A nanobody against a C2H2-type domain-containing protein

The target is a C2H2-type domain-containing protein from Eumetazoa.

Target sequence: MGRKKKKQMKPWCWYCNREFDDEKILIQHQKAKHFKCHICYKKLYTGPGLAIHCMQVHKEKIDKVPNSLPGRNNTEIEIYGMEGIPEEDVKAHEKNKSKKTSD

Starting nanobody, numbered sequentially like the target: QVQLVESGGGLVQAGGSLTLSCVASGRPLSRVTMGWFRQAPGKEREFVAAIGRFLGITNYADSVKGRFTISRDDAKNTVYLQMNSLKPEETAVYYCAANLSLSLSRSDSYYDYWGQGTQVTVSS

In silico complex, binder last:
């Protein structure tokens, strides 16, 4: 079967816009920089997971994902690697890359 | 390398239902984002639905929301597209596709592997 090969977007972090060589590296970055409990340093898998952990284990409510850009710190949206990124933010990231490459 | 084989296409009356299957080999489905696309004669290939590899988040084209359901069975390495309330304009070749690198869902340019397609014909 033939394949269609196109330019591939690098995995990128919704929370901070950093790009990575593969999605496994992106996931480890998110666990270390965005989903690590500031009290016990446990690495969780998602923003909601971090928030639940902090409340259940430490009785501390968090309302912002750590180390995140403004408007990109919501603890209720479920992001894991690239999965769950709002479509409008994917389109915005692609447009920004096109400006840098084309301009 | 991933090989994808669609099945379940055929002739169905308008308003009817059909289930498409896509069996993957060479790599577990749990490691790839899967999508369905379709192409009618003389038209560009268009996105239908996708399911993410980690959380199972689904995305649908607006034209099929509420009528089509994408799902997967990791044990069988199979992705399904349940199509209900089919319309004649949905007559097309339906393609299963896999994206190995990203959890993006709508653009065919991000999908690395494609099946041969299965014909769906919806008669009025």
């Amino acid at each position: 079967m033939g394949r269609k090969k196109k330019k591939q977007m690098k995995p990128w972090c919704w929370y901070c816009n950093r790009e990575f060589d593969d999605e496994k590296i992106l996931i480890q970055h998110q666990k270390a920089k965005h989903f690590k409990c500031h009290i016990c340093y446990k690495k969780l898998y998602t923003g909601p997971g971090l928030a639940i952990h902090c409340m259940q284990v430490h009785k501390e409510k968090i309302d912002k994902v750590p180390n995140s850009l403004p408007g990109r710190n919501n603890t209720e949206i479920e992001i894991y690697g690239m999965e769950g990124i709002p479509e409008e933010d994917v389109k915005a990231h692609e447009k920004n890359k096109s400006k840098k490459t084309s301009d | 390398q991933v090989q994808l084989v669609e099945s379940g296409g055929g002739l169905v009356q308008a308003g009817g239902s059909l289930t498409l299957s896509c069996v993957a080999s060479g790599r577990p489905l749990s490691r790839v984002t899967m999508g369905w696309f379709r192409q009618a004669p003389g038209k560009e290939r268009e996105f239908v639905a996708a399911i993410g590899r980690f959380l199972g988040i689904t995305n649908y084209a607006d034209s099929v929301k509420g009528r089509f359901t994408i799902s997967r069975d990791d044990a069988k390495n199979t992705v399904y597209l349940q199509m209900n309330s089919l319309k004649p304009e949905e007559t097309a070749v339906y393609y299963c596709a896999a994206n190995l690198s990203l959890s993006l869902s709508r653009s065919d340019s991000y999908y690395d592997y494609w099946g041969q397609g299965t014909q769906v014909t919806v008669s009025s």

Binding was never measured, and all structures and outcomes here are computed predictions.

Round 1 changes the nanobody's CDR3 with L to V at position 102 and Y to L at 110. L102 rests on the target's M9 and P11, while Y110 touches M9 and hydrogen-bonds to E94. The pair is predicted to destabilize the complex and is dropped. No reliable pose emerges, but valine's shorter reach and the missing tyrosine hydroxyl could both contribute.

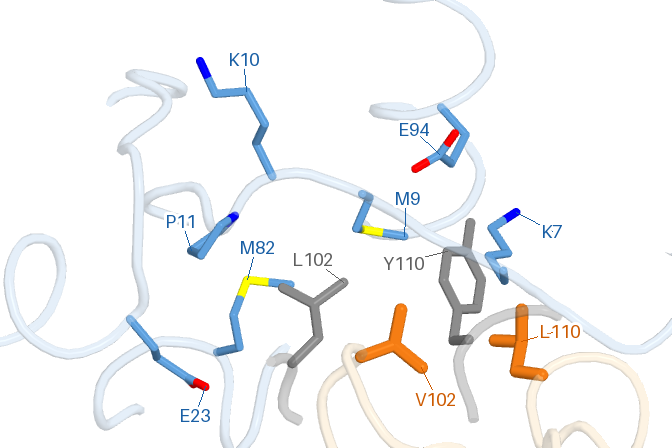
L to V at 102 and Y to L at 110 near target M9, P11 and E94, with old side chains gray, new ones orange and target residues blue. Each close-up shows one of several predicted models, with close polar atoms joined by dashes; the text follows the consensus of the predictions, so the two can differ.

Round 2 tries R to K at position 53 in CDR2 and S to Y at 101. R53 forms a salt bridge with target E23 and a backbone hydrogen bond with E83; S101 grazes Q8 and E23. Predicted stability is essentially unchanged, so neither is kept. In a shifted pose, K53 only brushes target E83, while Y101 hydrogen-bonds to Q8 and lies against M9 and P11. Gain and loss may cancel.

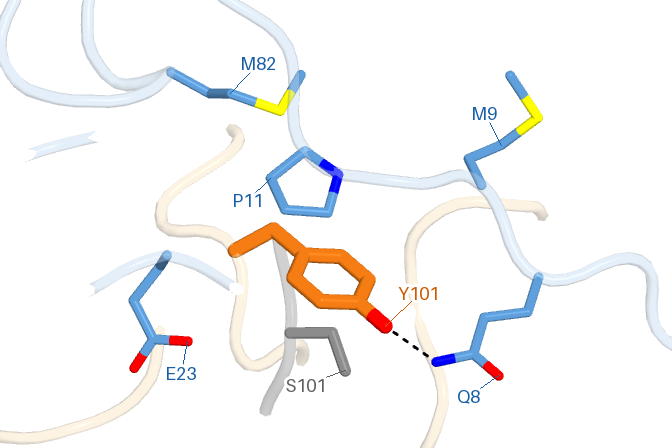
S to Y at 101, with target Q8, M9 and P11.

Round 3 combines P to T at position 28, M to R at 34, N to L at 99 and D to S at 112. The first three have no lasting target contact, and D112 skims the target's Q8. The model predicts a destabilized complex, and the starting sequence stays. No dependable pose is found, and the old contacts explain little. Position 34 usually faces the nanobody core, where arginine could disturb folding.

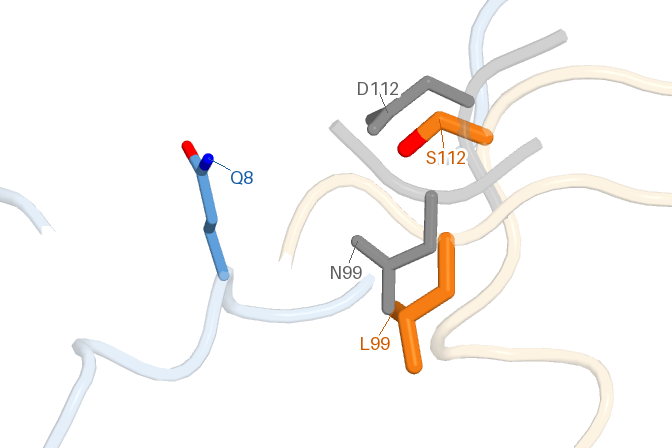
D to S at 112 and N to L at 99, with target Q8.

Round 4 makes L to E at position 102, S to V at 103, R to N at 106 and S to K at 109. L102 meets target M9 and P11, S103 hydrogen-bonds to E23 and touches M82 and E83, R106 pairs with E87, and S109 grazes K6 and K7. The set is predicted to destabilize the complex and is discarded. The pose is uncertain, but adding a carboxylate and removing an arginine probably suits the target's nearby glutamates poorly.

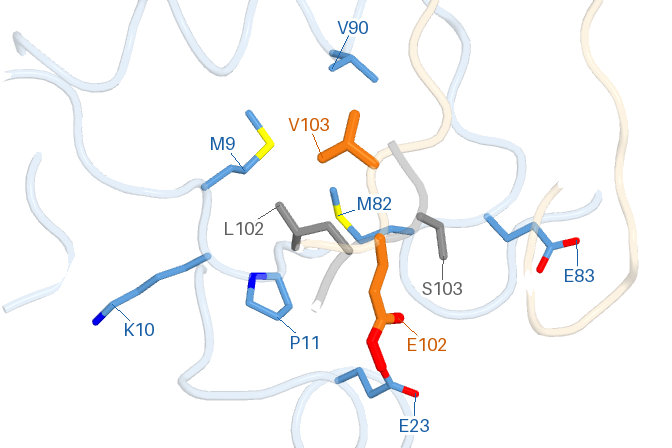
L to E at 102 and S to V at 103, with target M9, P11, E23 and E83.

Round 5 introduces G to S at position 52 and I to W at 57. G52 lies just within reach of target E83, which I57 holds through packing and a backbone hydrogen bond. Strong destabilization is predicted, and both are rejected. With no trustworthy pose to inspect, one possibility is that added bulk crowds CDR2 where it receives this glutamate.

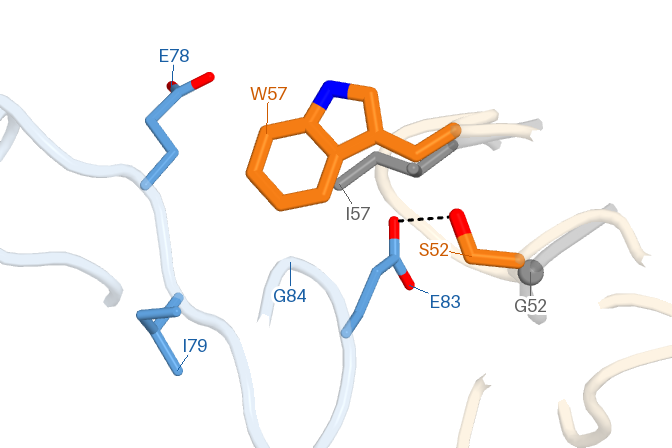
I to W at 57 and G to S at 52, with target E78, I79 and E83.

Round 6 tests V to F at position 32 in CDR1 and L to V at 100, neither in steady contact with the target. Together they are predicted to stabilize the complex, and this becomes the working design. F32 still makes no contact, and V100 only grazes target E23. The pose shifts, however: the nanobody's L102 gains packing and a backbone hydrogen bond with target E23, its L55 reaches I79, and its R45 leaves the like-charged K4, although its F54 loses E23 and I27. The benefit is probably indirect, through loop shape.

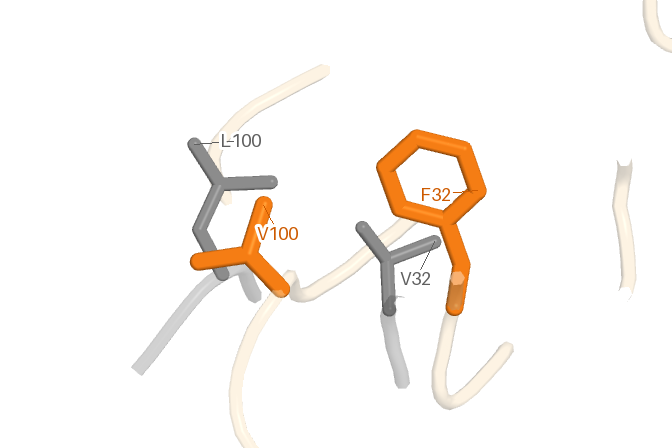
L to V at 100 and V to F at 32, with no target residue close enough to draw.

Round 7 brings G to V at position 56, R to K at 106, Y to H at 110 and D to P at 112. The G56 backbone bonds to target E83, R106 pairs with E87, Y110 now rests on K7 and Q8, and D112 brushes K6. The complex is predicted to be greatly destabilized, so none is retained. No pose is convincing. Replacing glycine and introducing proline both restrict the backbone, which may distort the loops.

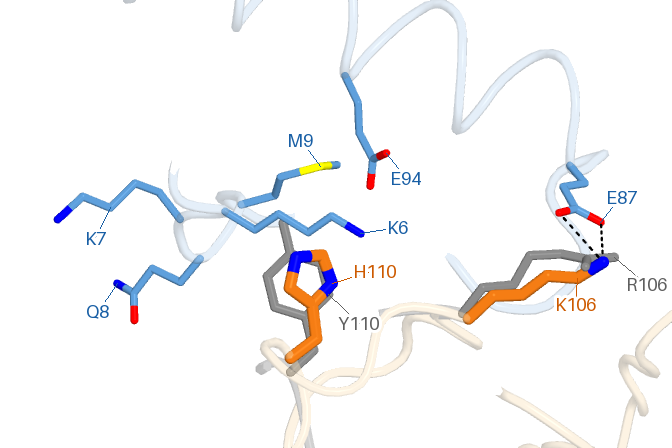
Y to H at 110 and R to K at 106, with target K7, Q8 and E87.

Round 8 makes L to Y at position 55 and L to H at 102. L55 lies along target E78, I79, Y80 and E83, and L102 against E23, Y80 and M82. These mutations are predicted to destabilize the complex and are set aside. The nanobody moves, with Y55 reaching target Y45 and T46 in place of E78 and I79, and H102 hydrogen-bonding to E23. Its R106 loses the salt bridge to target E87, so the new contacts may not repay the displacement.

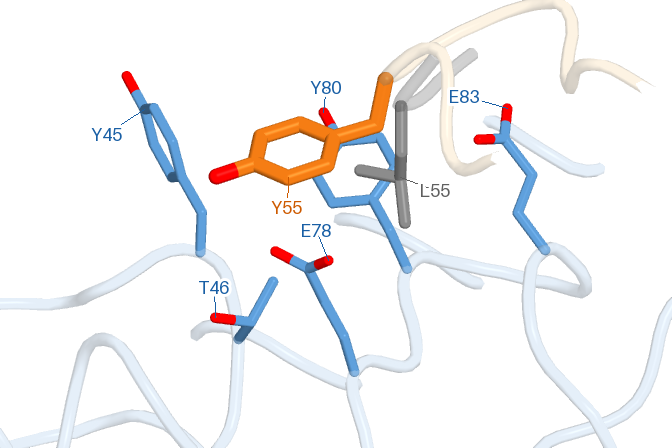
L to Y at 55, with the old binder laid onto the new pose near target Y45, T46 and Y80.

Round 9 applies F to T at position 54, I to V at 57, L to S at 102 and L to F at 104. F54 and L102 both touch target Y80, while I57 and L104 both touch E83. A large destabilization is predicted, and the working design stands. No credible pose remains, plausibly because shrinking the side chains at 54, 57 and 102 strips away nonpolar contact.

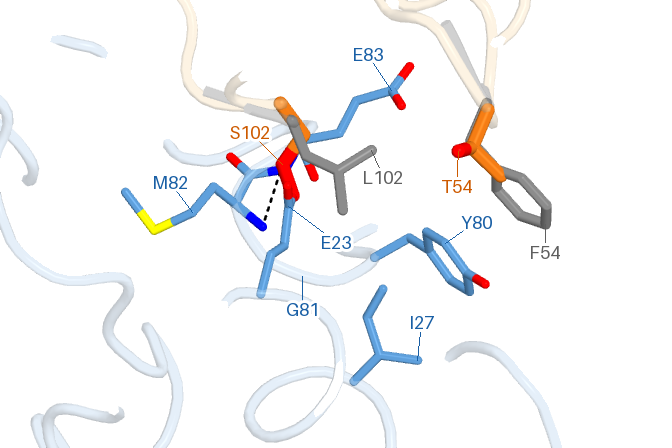
L to S at 102 and F to T at 54, with target E23, Y80 and M82.

Round 10 pairs F to Y at position 54 with Y to R at 110. F54 sits against target Y80 with its backbone bonded to E83, and Y110 lies on K7 and Q8. The prediction is a destabilized complex, so the pair is dropped. Y54 keeps the old contacts and R110 forms a salt bridge with target E94, while the nanobody's L55 loses target I79. These contacts do not clearly explain the result.

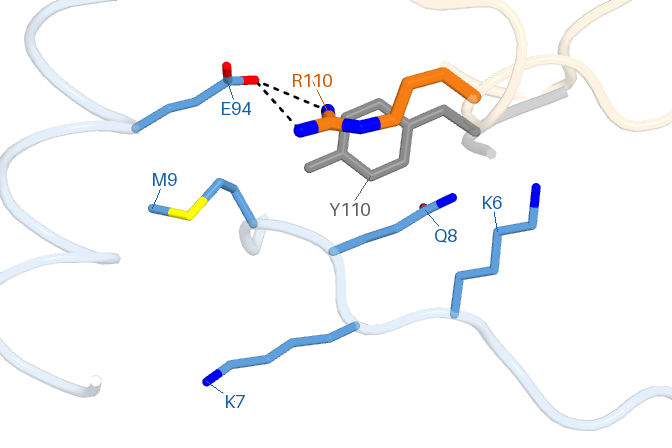
Y to R at 110, with target K7, Q8 and E94.

Round 11 changes S to A at position 103, S to Y at 105, S to T at 107 and Y to R at 110. S103 touches target M82 and Y110 touches K7 and Q8; the other serines have no steady partner. This group is predicted to stabilize the complex and is carried forward. A103 stays on target M82, Y105 grazes it, T107 remains free, and R110 again pairs with E94. That charge pairing may help, but it also appeared in round 10, so arginine alone cannot take the credit.

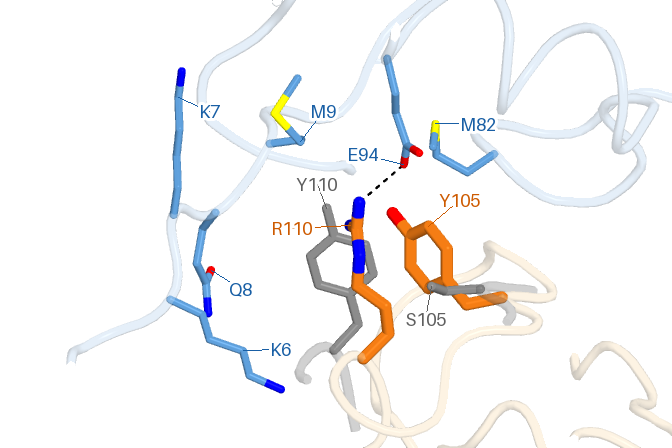
Y to R at 110 and S to Y at 105, with target M82 and E94.

Round 12 makes T to I at position 33 and S to G at 101. T33 has no regular contact, while S101 hydrogen-bonds to target E23. Stabilization is predicted, and both join the working design. I33 now leans on target E83, and G101 gives up the hydrogen bond. In the shifted pose, the nanobody's R53 bridges target E23 and E83 and its F54 regains E23, while its L55 leaves E78 and I79. The better-placed arginine may outweigh the losses.

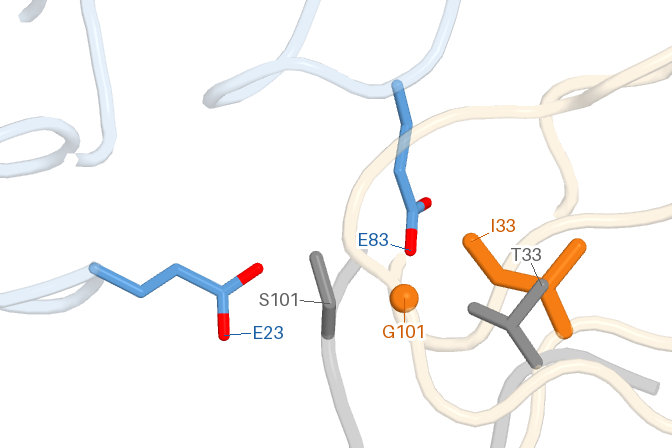
S to G at 101 and T to I at 33, with target E23 and E83.

Round 13 tests I to N at position 33, which touches target E83, and F to H at 54, which touches E23 and Y80. The complex is predicted to be about as stable as before, and neither is adopted. N33 scarcely reaches target E83, whereas H54 keeps its ring against Y80 and hydrogen-bonds to E23. This may offset the loss of the salt bridge between the nanobody's R53 and target E83.

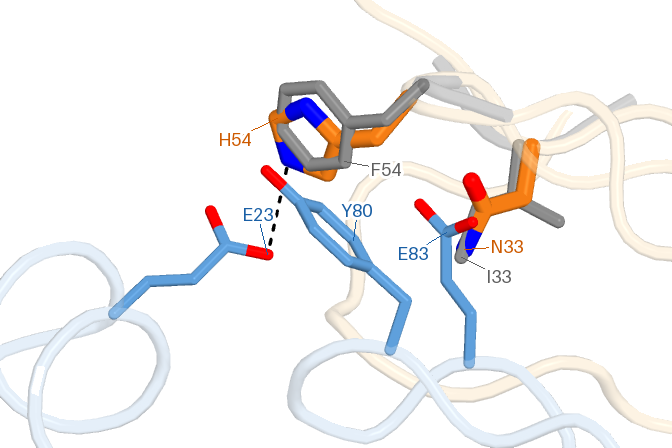
F to H at 54 and I to N at 33, with target E23, Y80 and E83.

Round 14 combines F to L at position 54, I to V at 57, L to G at 102 and R to Y at 110. F54 meets target E23 and Y80, I57 spans E78 to Y80 and E83, L102 covers P11, E23 and M82, and R110 pairs with E94. The changes are predicted to destabilize the complex severely and are discarded. The model settles on no pose, perhaps because packing and a salt bridge are removed together.

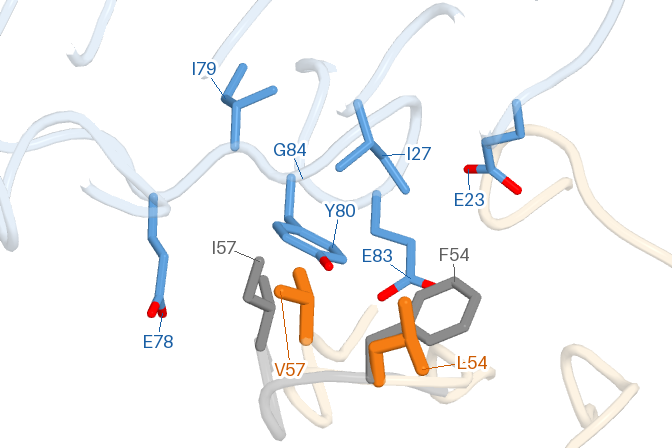
I to V at 57 and F to L at 54, with target E23, I79, Y80 and E83.

Round 15 tries G to N at position 52, on the fringe of target E83, and F to N at 54, against E23 and Y80. The model predicts a sharply destabilized complex, and both are rejected. The pose is unresolved, but the result echoes earlier rounds that enlarged 52 or removed the ring at 54. Either could be responsible.

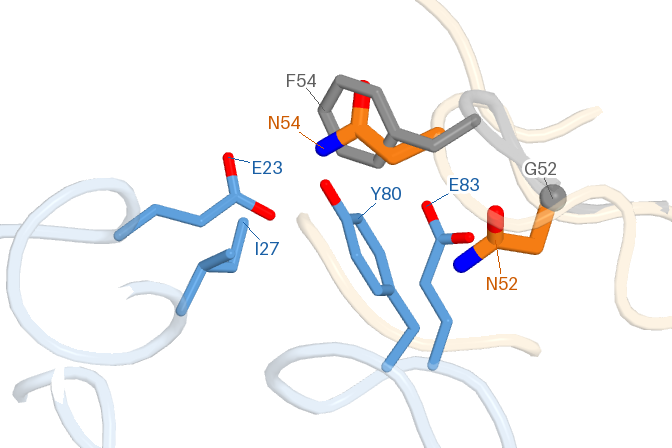
F to N at 54 and G to N at 52, laid onto the earlier pose near target E23, Y80 and E83.

Round 16 makes R to F at position 53 and R to N at 106. R53 forms salt bridges with target E23 and E83, and R106 has a backbone hydrogen bond with E87. The pair is predicted to destabilize the complex greatly and is not kept. The pose shifts, with F53 lying on target Y80 and N106 hydrogen-bonding to E87. Removing positive charge from a surface facing so many glutamates is a likely cause.

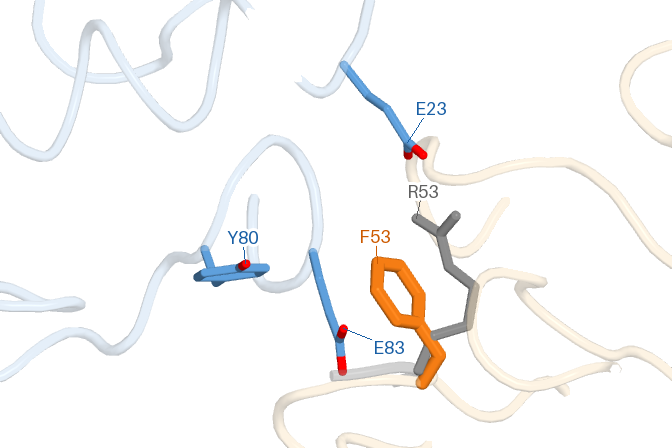
R to F at 53, with target E23, Y80 and E83.

Round 17 introduces N to L at position 99, which has no steady contact, and L to Y at 102, which sits on target P11, E23 and M82. These are predicted to stabilize the complex and enter the working design. L99 stays clear of the target, Y102 keeps the same partners, and the nanobody's I33 loses target E83. A broad ring may cover the proline and methionine better, though L99 could contribute indirectly.

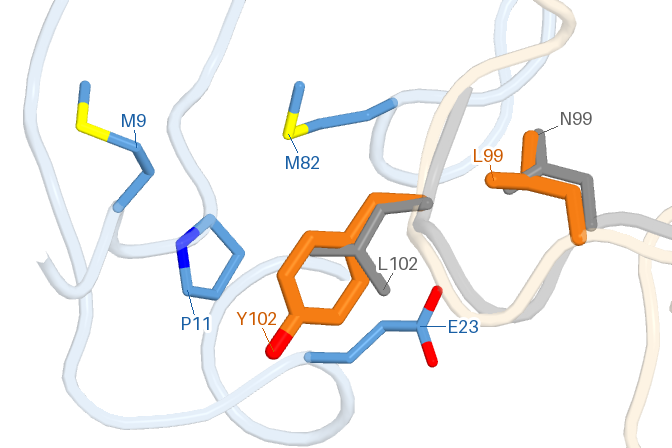
L to Y at 102 and N to L at 99, with target P11, E23 and M82.

Round 18 tests L to P at position 55, which touches target Y80, and Y to F at 102, on P11, E23 and M82. Destabilization is predicted, so the working design is unchanged. F102 preserves its contacts, but P55 only grazes target E78, and the nanobody's I57 loses target I79. Proline may disrupt CDR2, although the missing hydroxyl cannot be excluded.

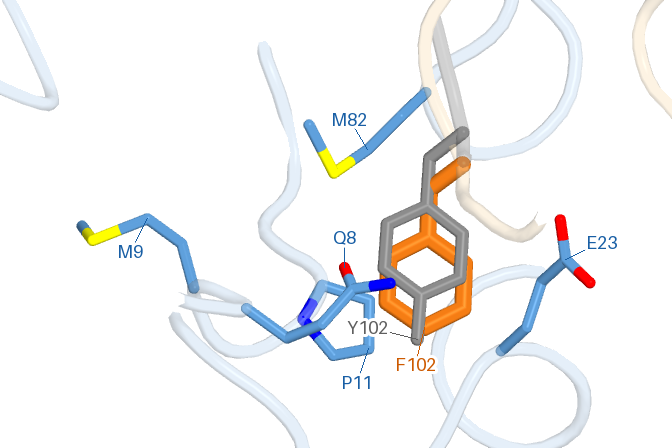
Y to F at 102, with target P11, E23 and M82.

The best design overall carries the mutations of rounds 6, 11, 12 and 17. It is predicted to form a far more stable complex than the starting nanobody, with a confidently modelled interface.

Final sequence: QVQLVESGGGLVQAGGSLTLSCVASGRPLSRFIMGWFRQAPGKEREFVAAIGRFLGITNYADSVKGRFTISRDDAKNTVYLQMNSLKPEETAVYYCAALVGYALYRTDSRYDYWGQGTQVTVSS

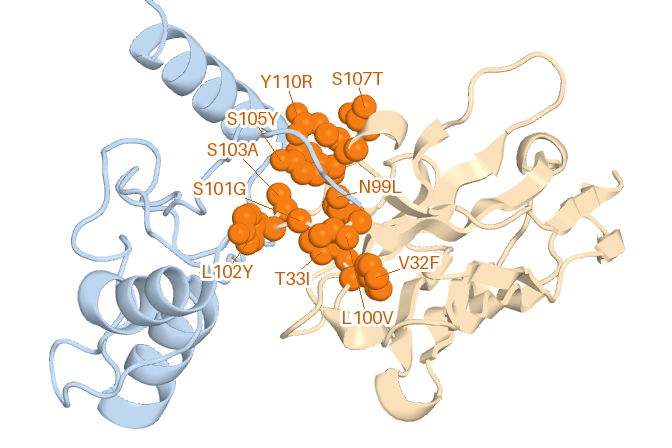
The whole final complex, with the target pale blue, the nanobody pale orange and side chains that differ from the start as orange spheres.

The predictions favor a binder that answers the target's glutamates with positive charge and covers the nonpolar groups beside them. In CDR2, that means arginine at 53 between target E23 and E83, a ring such as phenylalanine at 54 against Y80, and aliphatic L55 and I57 along the target's E78 to E83 loop. In CDR3, it means a large side chain, here tyrosine, at 102 over target P11, E23 and M82, with L104 against E83. The target helix bearing E87, V90 and E94 is met by the nanobody's Y105, which lies along it and hydrogen-bonds to E94, by R106 and T107, which hydrogen-bond to E87, and by R110, which pairs with E94.

The predictions disfavor variants that replace the nanobody's glycines at 52 and 56, shrink 102, remove the ring at 54, put proline or tyrosine at 55, or substitute I57 or R106. Every mutation was tested alongside others, so these preferences are inferences from combinations.